Q: The target is whacked (wkd), a TBC1 domain family member from Drosophila melanogaster.

Target sequence: MATAPRSLDTISLCSTVSSCPDRNGFYGGFQRTDKPKEPLSKAQIIAREKKWLYMIDNWSIYMSKNYKKIRDRCRKGIPKSVRPKAWFYLSGAYLLKKKNPNVYNELLEKPGNPTTIEEIKKDKHRQFPFHEMFLDEQKVGQIELFNVLKAYSIYNPKVGFCQAQAPIAAFLLMHLPAEDAFWVFVSVCDVYLQDYFIPGLEVIQNDAGILEGLLKKTCPPVYRHLQKHKVEPLLYMTDWFLCAMTRTLPWETLLRVWDCFLAEGIRVIFKVALVIIGASLSRHKVRKTCTGLCETLAVLRSPEEHIVEEEFIINNMMRLNLRVEDFQIEHTRQKARRAKQKAQQEAESSGSGNGHRRNMPTL

Starting nanobody sequence: QVQLQESGGGLVQPGGSLRLSCAASGFTFSEYWMSWVRQAPGEGREWVSSISYSGGSTYYADSVKGRFTIARDNVKNTLYLLMDSLKSDDTAVYYCAKDTYSEYFLGDFDYWGQGTQVTVSS

Folding the sequences together gives this model.
Amino acid sequence: MATAPRSLDTISLCSTVSSCPDRNGFYGGFQRTDKPKEPLSKAQIIAREKKWLYMIDNWSIYMSKNYKKIRDRCRKGIPKSVRPKAWFYLSGAYLLKKKNPNVYNELLEKPGNPTTIEEIKKDKHRQFPFHEMFLDEQKVGQIELFNVLKAYSIYNPKVGFCQAQAPIAAFLLMHLPAEDAFWVFVSVCDVYLQDYFIPGLEVIQNDAGILEGLLKKTCPPVYRHLQKHKVEPLLYMTDWFLCAMTRTLPWETLLRVWDCFLAEGIRVIFKVALVIIGASLSRHKVRKTCTGLCETLAVLRSPEEHIVEEEFIINNMMRLNLRVEDFQIEHTRQKARRAKQKAQQEAESSGSGNGHRRNMPTL
Amino acid sequence: QVQLQESGGGLVQPGGSLRLSCAASGFTFSEYWMSWVRQAPGEGREWVSSISYSGGSTYYADSVKGRFTIARDNVKNTLYLLMDSLKSDDTAVYYCAKDTYSEYFLGDFDYWGQGTQVTVSS
């Protein structure tokens, strides 16, 4: 892919609805990161490690009185050596574990639902299939993955097991001991991705609508292209959101996104998605080759390497001019739209006079 | 050699029902997500429905939700689409597609059937 001749020009295109591309052909003002990434010095790494350890030692004070500093340090990236402990605190898992001594071990001793156990066994083999931790049935990683997923299915029987949970649990086990990983996993599933895994998928469908509305605001030509070709958001965003990007981003980018995600919540996933969609389809010449469903999905599911690079994702997600109010407006709009759809569907069923038909052919 | 063969299409009146089938061979059917995709005359391909490898999760396009049911029989290596309350807008060639990208959603449609014509006459 030929690089743009200069950094993306962010002239207010992101802050106004515009059909005009920037000087490099990008709508929405997305920047390319053409400069090489300079590594931090050893002294800089040690300084950041010390700041993080101090912050963790004073966590309740920082969370209550100086959350902005936590957030800003997450956005810079958490040093590798302290990241597991930082995630444990950011997620609130340290409180969950403290309040629930021995619960993880007690859950492991329960038999679990036999159908759910079989689903877990089938799915765990596919997580990170080329990572040494998960290649072999008899390796500790596969055993721990099964245990975390089993324990969760018993812990929250309303959810049980959803296949999208396995990559999240596996990802956490690559960083944390099993019980700590379990409590971070509980927090992610029950708080960060609240109700995502309940059957019916109503929450993810609502969030697909929110994403589409935000795309309309941030990148109107891309929005219009997807509408024209009937590319529904669930077709490309479901895996991104249900798995919290764990199956989507390159390793180093994934780590940085999770540093932000655990600090700031689901809005980070929305912003990363908007960057991928916008940057992948913002150039007119790319949209010209995306004349249908399959061509468009191929672009979105295999974004150019530079689009998913660490600096590109982080910088562009922070440059998106999206406030909490923008998310609230879209949430309200989508909630009203879905209520209207449900009322129409119920009226159509009642209006037929025989809307309750149970005689479907057996398969 | 992967093969997908659709059947069960035909002419039906609005409000009617059809059951489409897709016989799969040449791969371990129970390990893959399967999907239905349709193409109306003069239009691009439109995703209709997907089903997880076990059948435990199903997804539908808004245009067919509540009217269509996707199902699979992993013993017979067969994918189904039960279509009720058919509308003229449902007139299309329906394709069975194998998904190798993601257990939660469609990735690359590596292999397609020949398609089966569904016509809903006014």

A: Every structure and binding outcome here is a model's prediction, not a measurement.

Q: Numbering sequentially along the nanobody, can a mutant with F to S at position 105 and L to F at position 106 out-bind the start?

A: Yes, by a wide predicted margin, and it becomes the working design. The start has no reliable placement on the target. Now, in the binder's CDR3 loop, S105 rests against target D239, while F106 covers the hydrophobic target residues L234 and L235 and hydrogen-bonds through its backbone to target R301. Neither substitution can be credited alone.

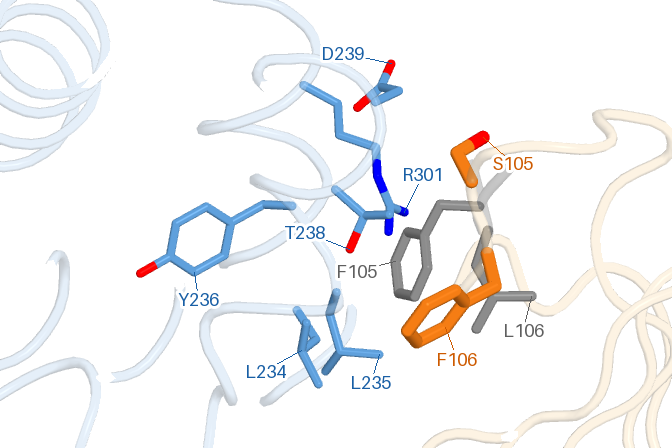
F to S at position 105 and L to F at position 106, with old side chains gray, new ones orange, and target residues including L234, L235 and D239 blue. Throughout, dashed lines are the polar contacts of just the one model drawn; the description keeps to bonds found in a majority of the models.

Q: Do Y to G at position 53, S to F at position 105 and F to Y at position 106 tighten or loosen the modelled complex?

A: They loosen it greatly, leaving no dependable pose. Glycine cannot reproduce binder Y53's packing and hydrogen bond with target Q163, and tyrosine's hydroxyl may suit the target's leucines poorly.

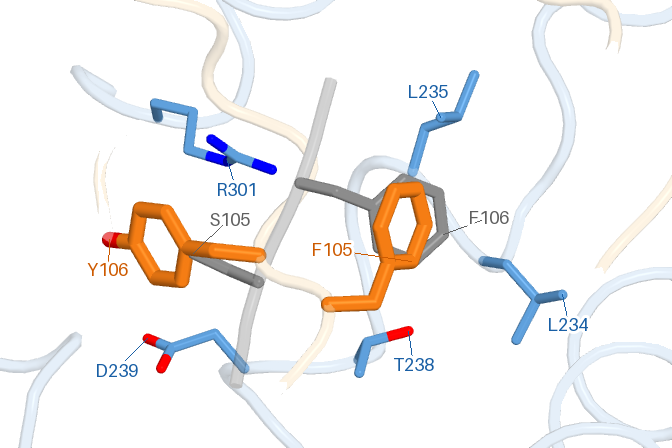
S to F at position 105 and F to Y at position 106, with target L234, L235 and D239.

Q: If the working design acquires Y to G at position 53, S to W at position 105 and F to L at position 106, which way does binding move?

A: Probably downward, in the prediction. The neighbors trade partners: binder W105 takes target L234 and L235, while binder L106 lies against charged target D239, plausibly a poorer setting for leucine. Position 53 loses target Q163, and binder D62 loses its backbone hydrogen bond to target E232.

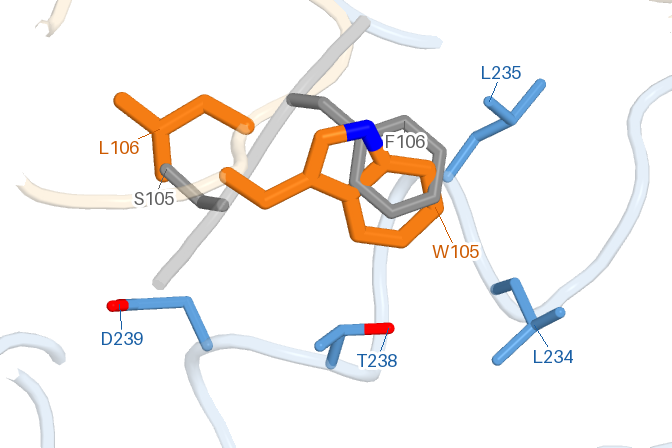
S to W at position 105 and F to L at position 106, with target L234, L235 and D239.

Q: So with G to Q at position 56, F to M at position 106, D to T at position 108 and F to V at position 109, does binding go down?

A: Yes, predicted binding drops steeply, and the placement becomes uncertain. Binder G56, D108 and F109 only graze the target beforehand, so losing the F106 ring from target L234 and L235 may matter, as may altered loop shape.

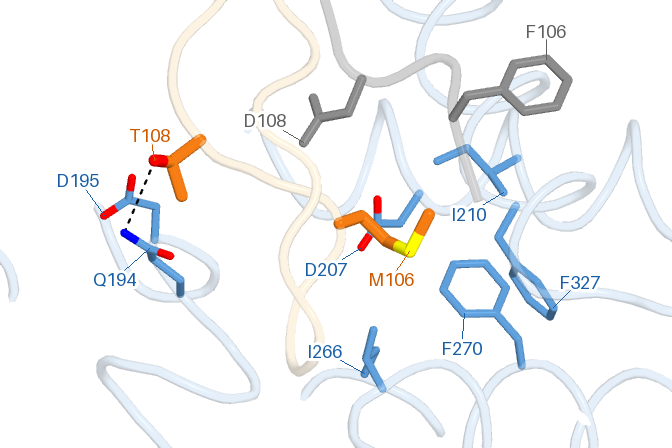
F to M at position 106 and D to T at position 108, with the old binder overlaid on the new pose near target D207, I210 and F270.

Q: Can just Y to G at position 53 and S to F at position 105 beat the working design?

A: No, the mutant is predicted to fall far short, with no convincing pose. It gives up the tyrosine that holds target Q163, and adjacent phenylalanines at binder positions 105 and 106 may crowd the loop.

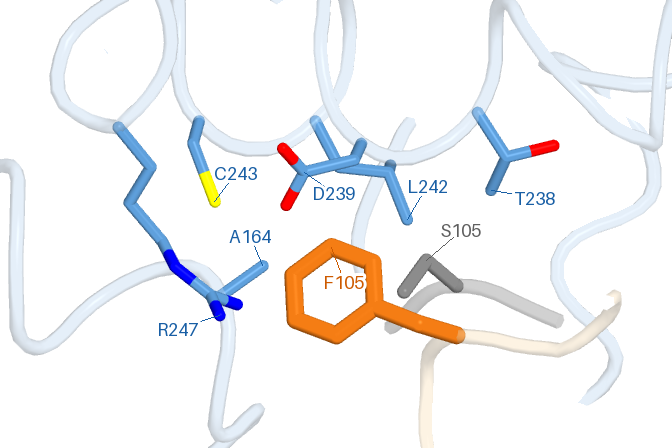
S to F at position 105, with target D239, L242 and R247.

Q: Do Y to G at position 53, D to G at position 99, S to F at position 105 and F to L at position 106 tighten or loosen the complex?

A: They tighten the modelled complex, and all carry forward. Position 53 lets go of target Q163, but binder F105 lies against target D239, and binder L106 against target L234 and L235. Binder G107 gains a backbone-to-backbone hydrogen bond with target L235, and binder D108 settles against target R301.

Only G53 and G99 now differ from the start. Neither makes steady target contact, so they may help by letting the loops rearrange.

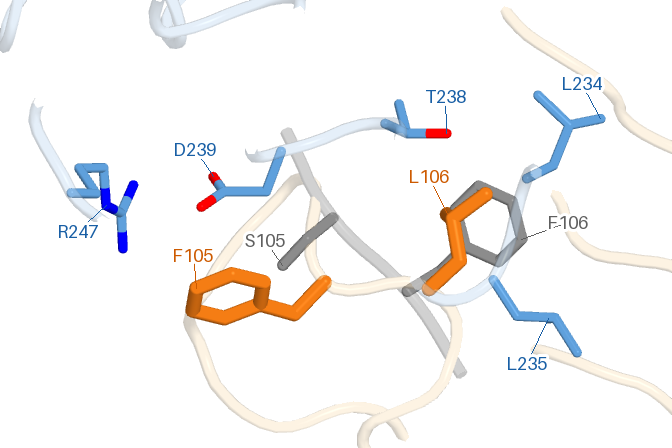
S to F at position 105 and F to L at position 106, with target L234, L235 and D239.

Q: Suppose this working design acquires S to Y at position 50 and G to D at position 99. Where does binding go?

A: Sharply downward in the model, which no longer places the binder reliably. Neither original residue steadily touches the target, so direct contacts do not explain the loss.

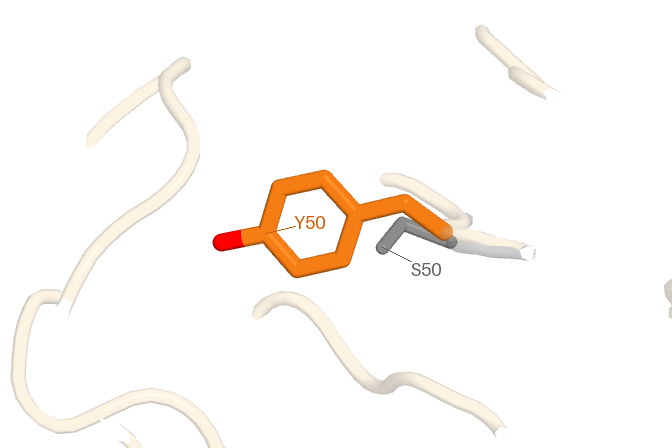
S to Y at position 50, with the old binder overlaid on the new pose and no target residue near enough to draw.

Q: If I introduce G to D at position 99 and L to E at position 106, does binding go down?

A: Yes, it is predicted to drop heavily, with no trustworthy pose. Binder L106 sits on target L234 and L235, where burying a charged glutamate is likely costly, though the aspartate may contribute.

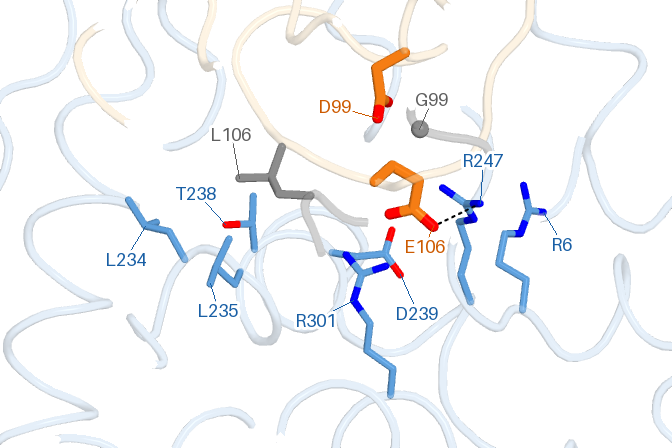
G to D at position 99 and L to E at position 106, with target L234, L235 and R301.

Q: Can a mutant with G to D at position 99 and Y to D at position 101 out-bind the working design?

A: No, it falls slightly short in the prediction. Position 101 trades packing and a hydrogen bond with target R126 for a salt bridge with target R247. That may partly offset losses nearby: binder L106 leaves target L234, and binder G107 loses its backbone bond with target L235.

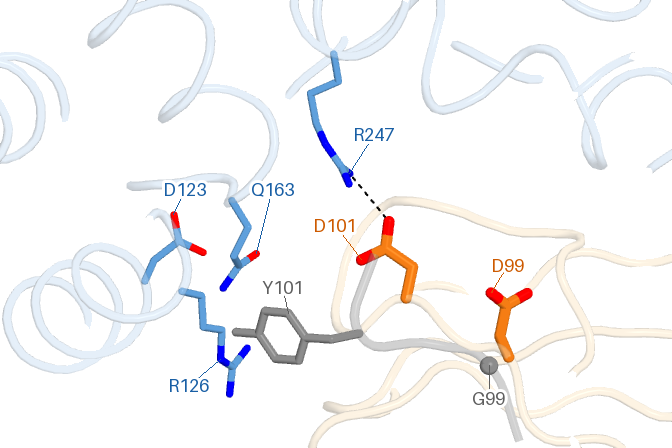
G to D at position 99 and Y to D at position 101, with target R126 and R247.

Q: In the model, do S to F at position 57 and G to D at position 99 tighten or loosen the complex?

A: They loosen it severely, and no clear pose emerges. The binder's small S57, in CDR2, fits against target L201, where a ring may lack room.

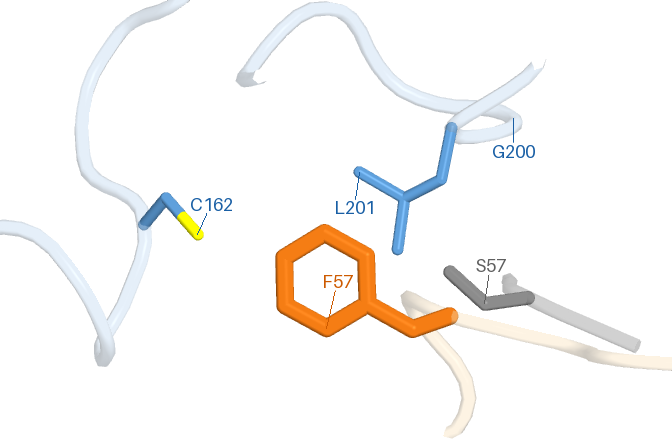
S to F at position 57, with target C162, G200 and L201.

Q: Which way would binding move with G to R at position 56, S to Y at position 57 and G to D at position 99?

A: Far downward, by prediction, again without a settled pose. Binder G56 skims target G200 and binder S57 meets target L201, so bulk here probably crowds that target loop. Both mutants at position 57 also carry D99, however, so the cause is not isolated.

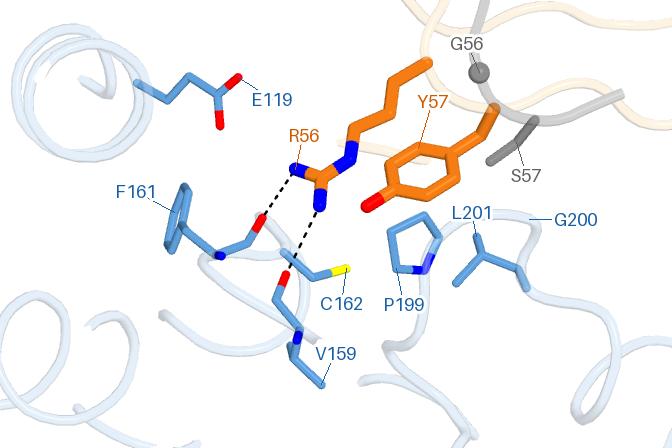
G to R at position 56 and S to Y at position 57, with target P199, G200 and L201.

Q: So if I introduce S to R at position 52, Y to F at position 59 and D to K at position 62, does binding go down?

A: No, predicted binding goes up, and this becomes the working design. The binder's framework residue D62 sits near acidic target E212 and E232. Lysine replaces that likely repulsion with a salt bridge to E212, although it gives up one with target R337, now a like-charged neighbor.

Binder F59 loses tyrosine's hydrogen bond to the target L201 backbone but nestles among target L201, I204, Q205 and L234, a largely hydrophobic patch. Binder R52 just reaches target F161, and binder S57 gains a hydrogen bond to the target G200 backbone. The credit belongs to the set.

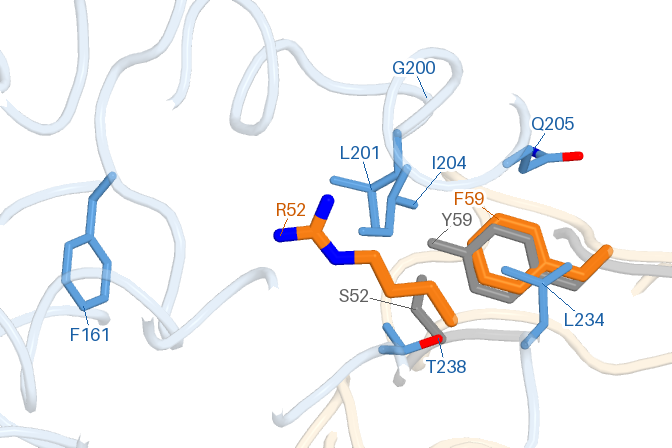
S to R at position 52 and Y to F at position 59, with target F161, L201, I204 and Q205.

Q: Can T to H at position 58, S to W at position 102 and Y to Q at position 104 improve on that?

A: No, the prediction is a tie, and the working design stays. Binder Y104 rests on target Q163, A164 and L242. In the mutant, binder W102 takes over Q163 and A164, while binder Q104 hydrogen-bonds to target R247 and the target P5 backbone. Binder E103 and F105 lose packing, so gains and losses may cancel. Position 58 only brushes target Q205 either way.

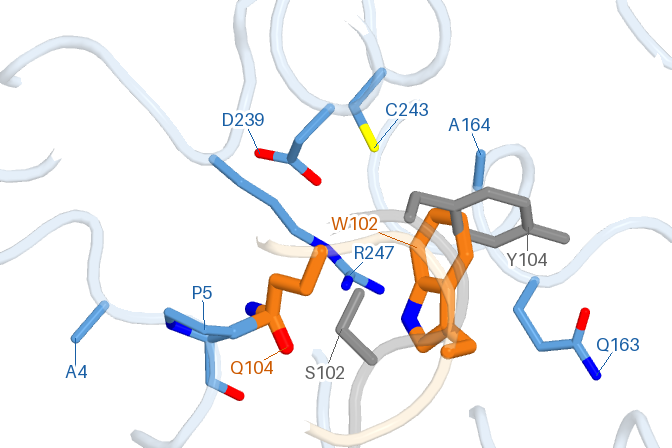
S to W at position 102 and Y to Q at position 104, with the old binder overlaid on the new pose near target P5, Q163 and R247.

Q: Do G to D at position 99 and F to R at position 105 tighten or loosen the complex?

A: Neither; modelled binding is about the same, and they are not kept. Binder R105 still lies against target D239 but approaches like-charged target R301. Binder K62 gains a salt bridge with target E232, while the bond between binder G107 and target L235 disappears. D99 is thus tolerable here, which cautions against blaming it alone for the earlier large losses.

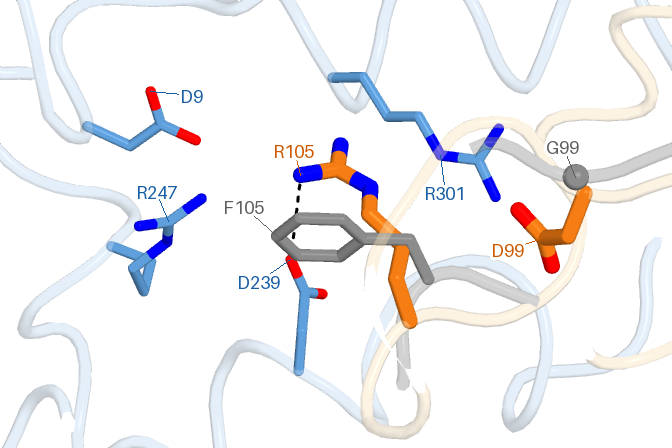
G to D at position 99 and F to R at position 105, with target D239, R247 and R301.

Q: Which design comes out best overall?

A: The one with S to R at position 52, Y to G at position 53, Y to F at position 59, D to K at position 62 and D to G at position 99. It is predicted to bind far better than the start, with moderate confidence in its interface.

Final sequence: QVQLQESGGGLVQPGGSLRLSCAASGFTFSEYWMSWVRQAPGEGREWVSSIRGSGGSTFYAKSVKGRFTIARDNVKNTLYLLMDSLKSDDTAVYYCAKGTYSEYFLGDFDYWGQGTQVTVSS

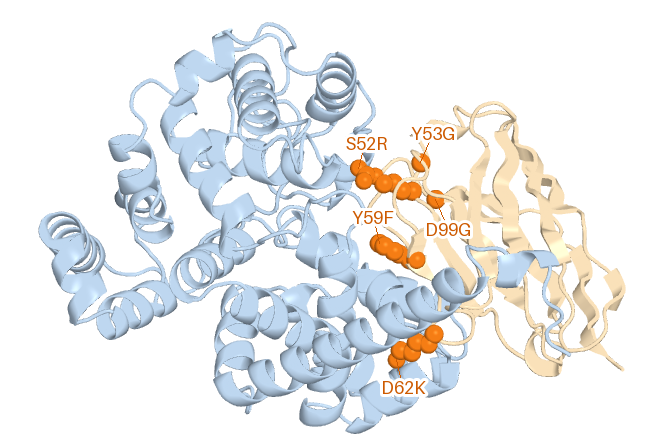
The final complex, with the target pale blue, the binder pale orange and side chains that differ from the start as orange spheres.

Q: What does this target want from a binder?

A: The predictions favor a hydrophobic residue at binder position 106 against target L234 and L235, and an aromatic ring, such as binder Y104, over target Q163 and A164. Binder G107 and D108 secure CDR3 at target L235 and R301. Position 105, beside target D239, accepts serine, phenylalanine or arginine, depending on its surroundings.

Elsewhere they favor a small residue at 57 by target G200 and L201, an aromatic at 59 by target I204, lysine at 62 near target E212, and glycines at 53 and 99 together, though this evidence comes from combined substitutions. They argue against bulk at 50, 56 and 57, negative charge at 106, and paired aromatics at 105 and 106, at least alongside G53.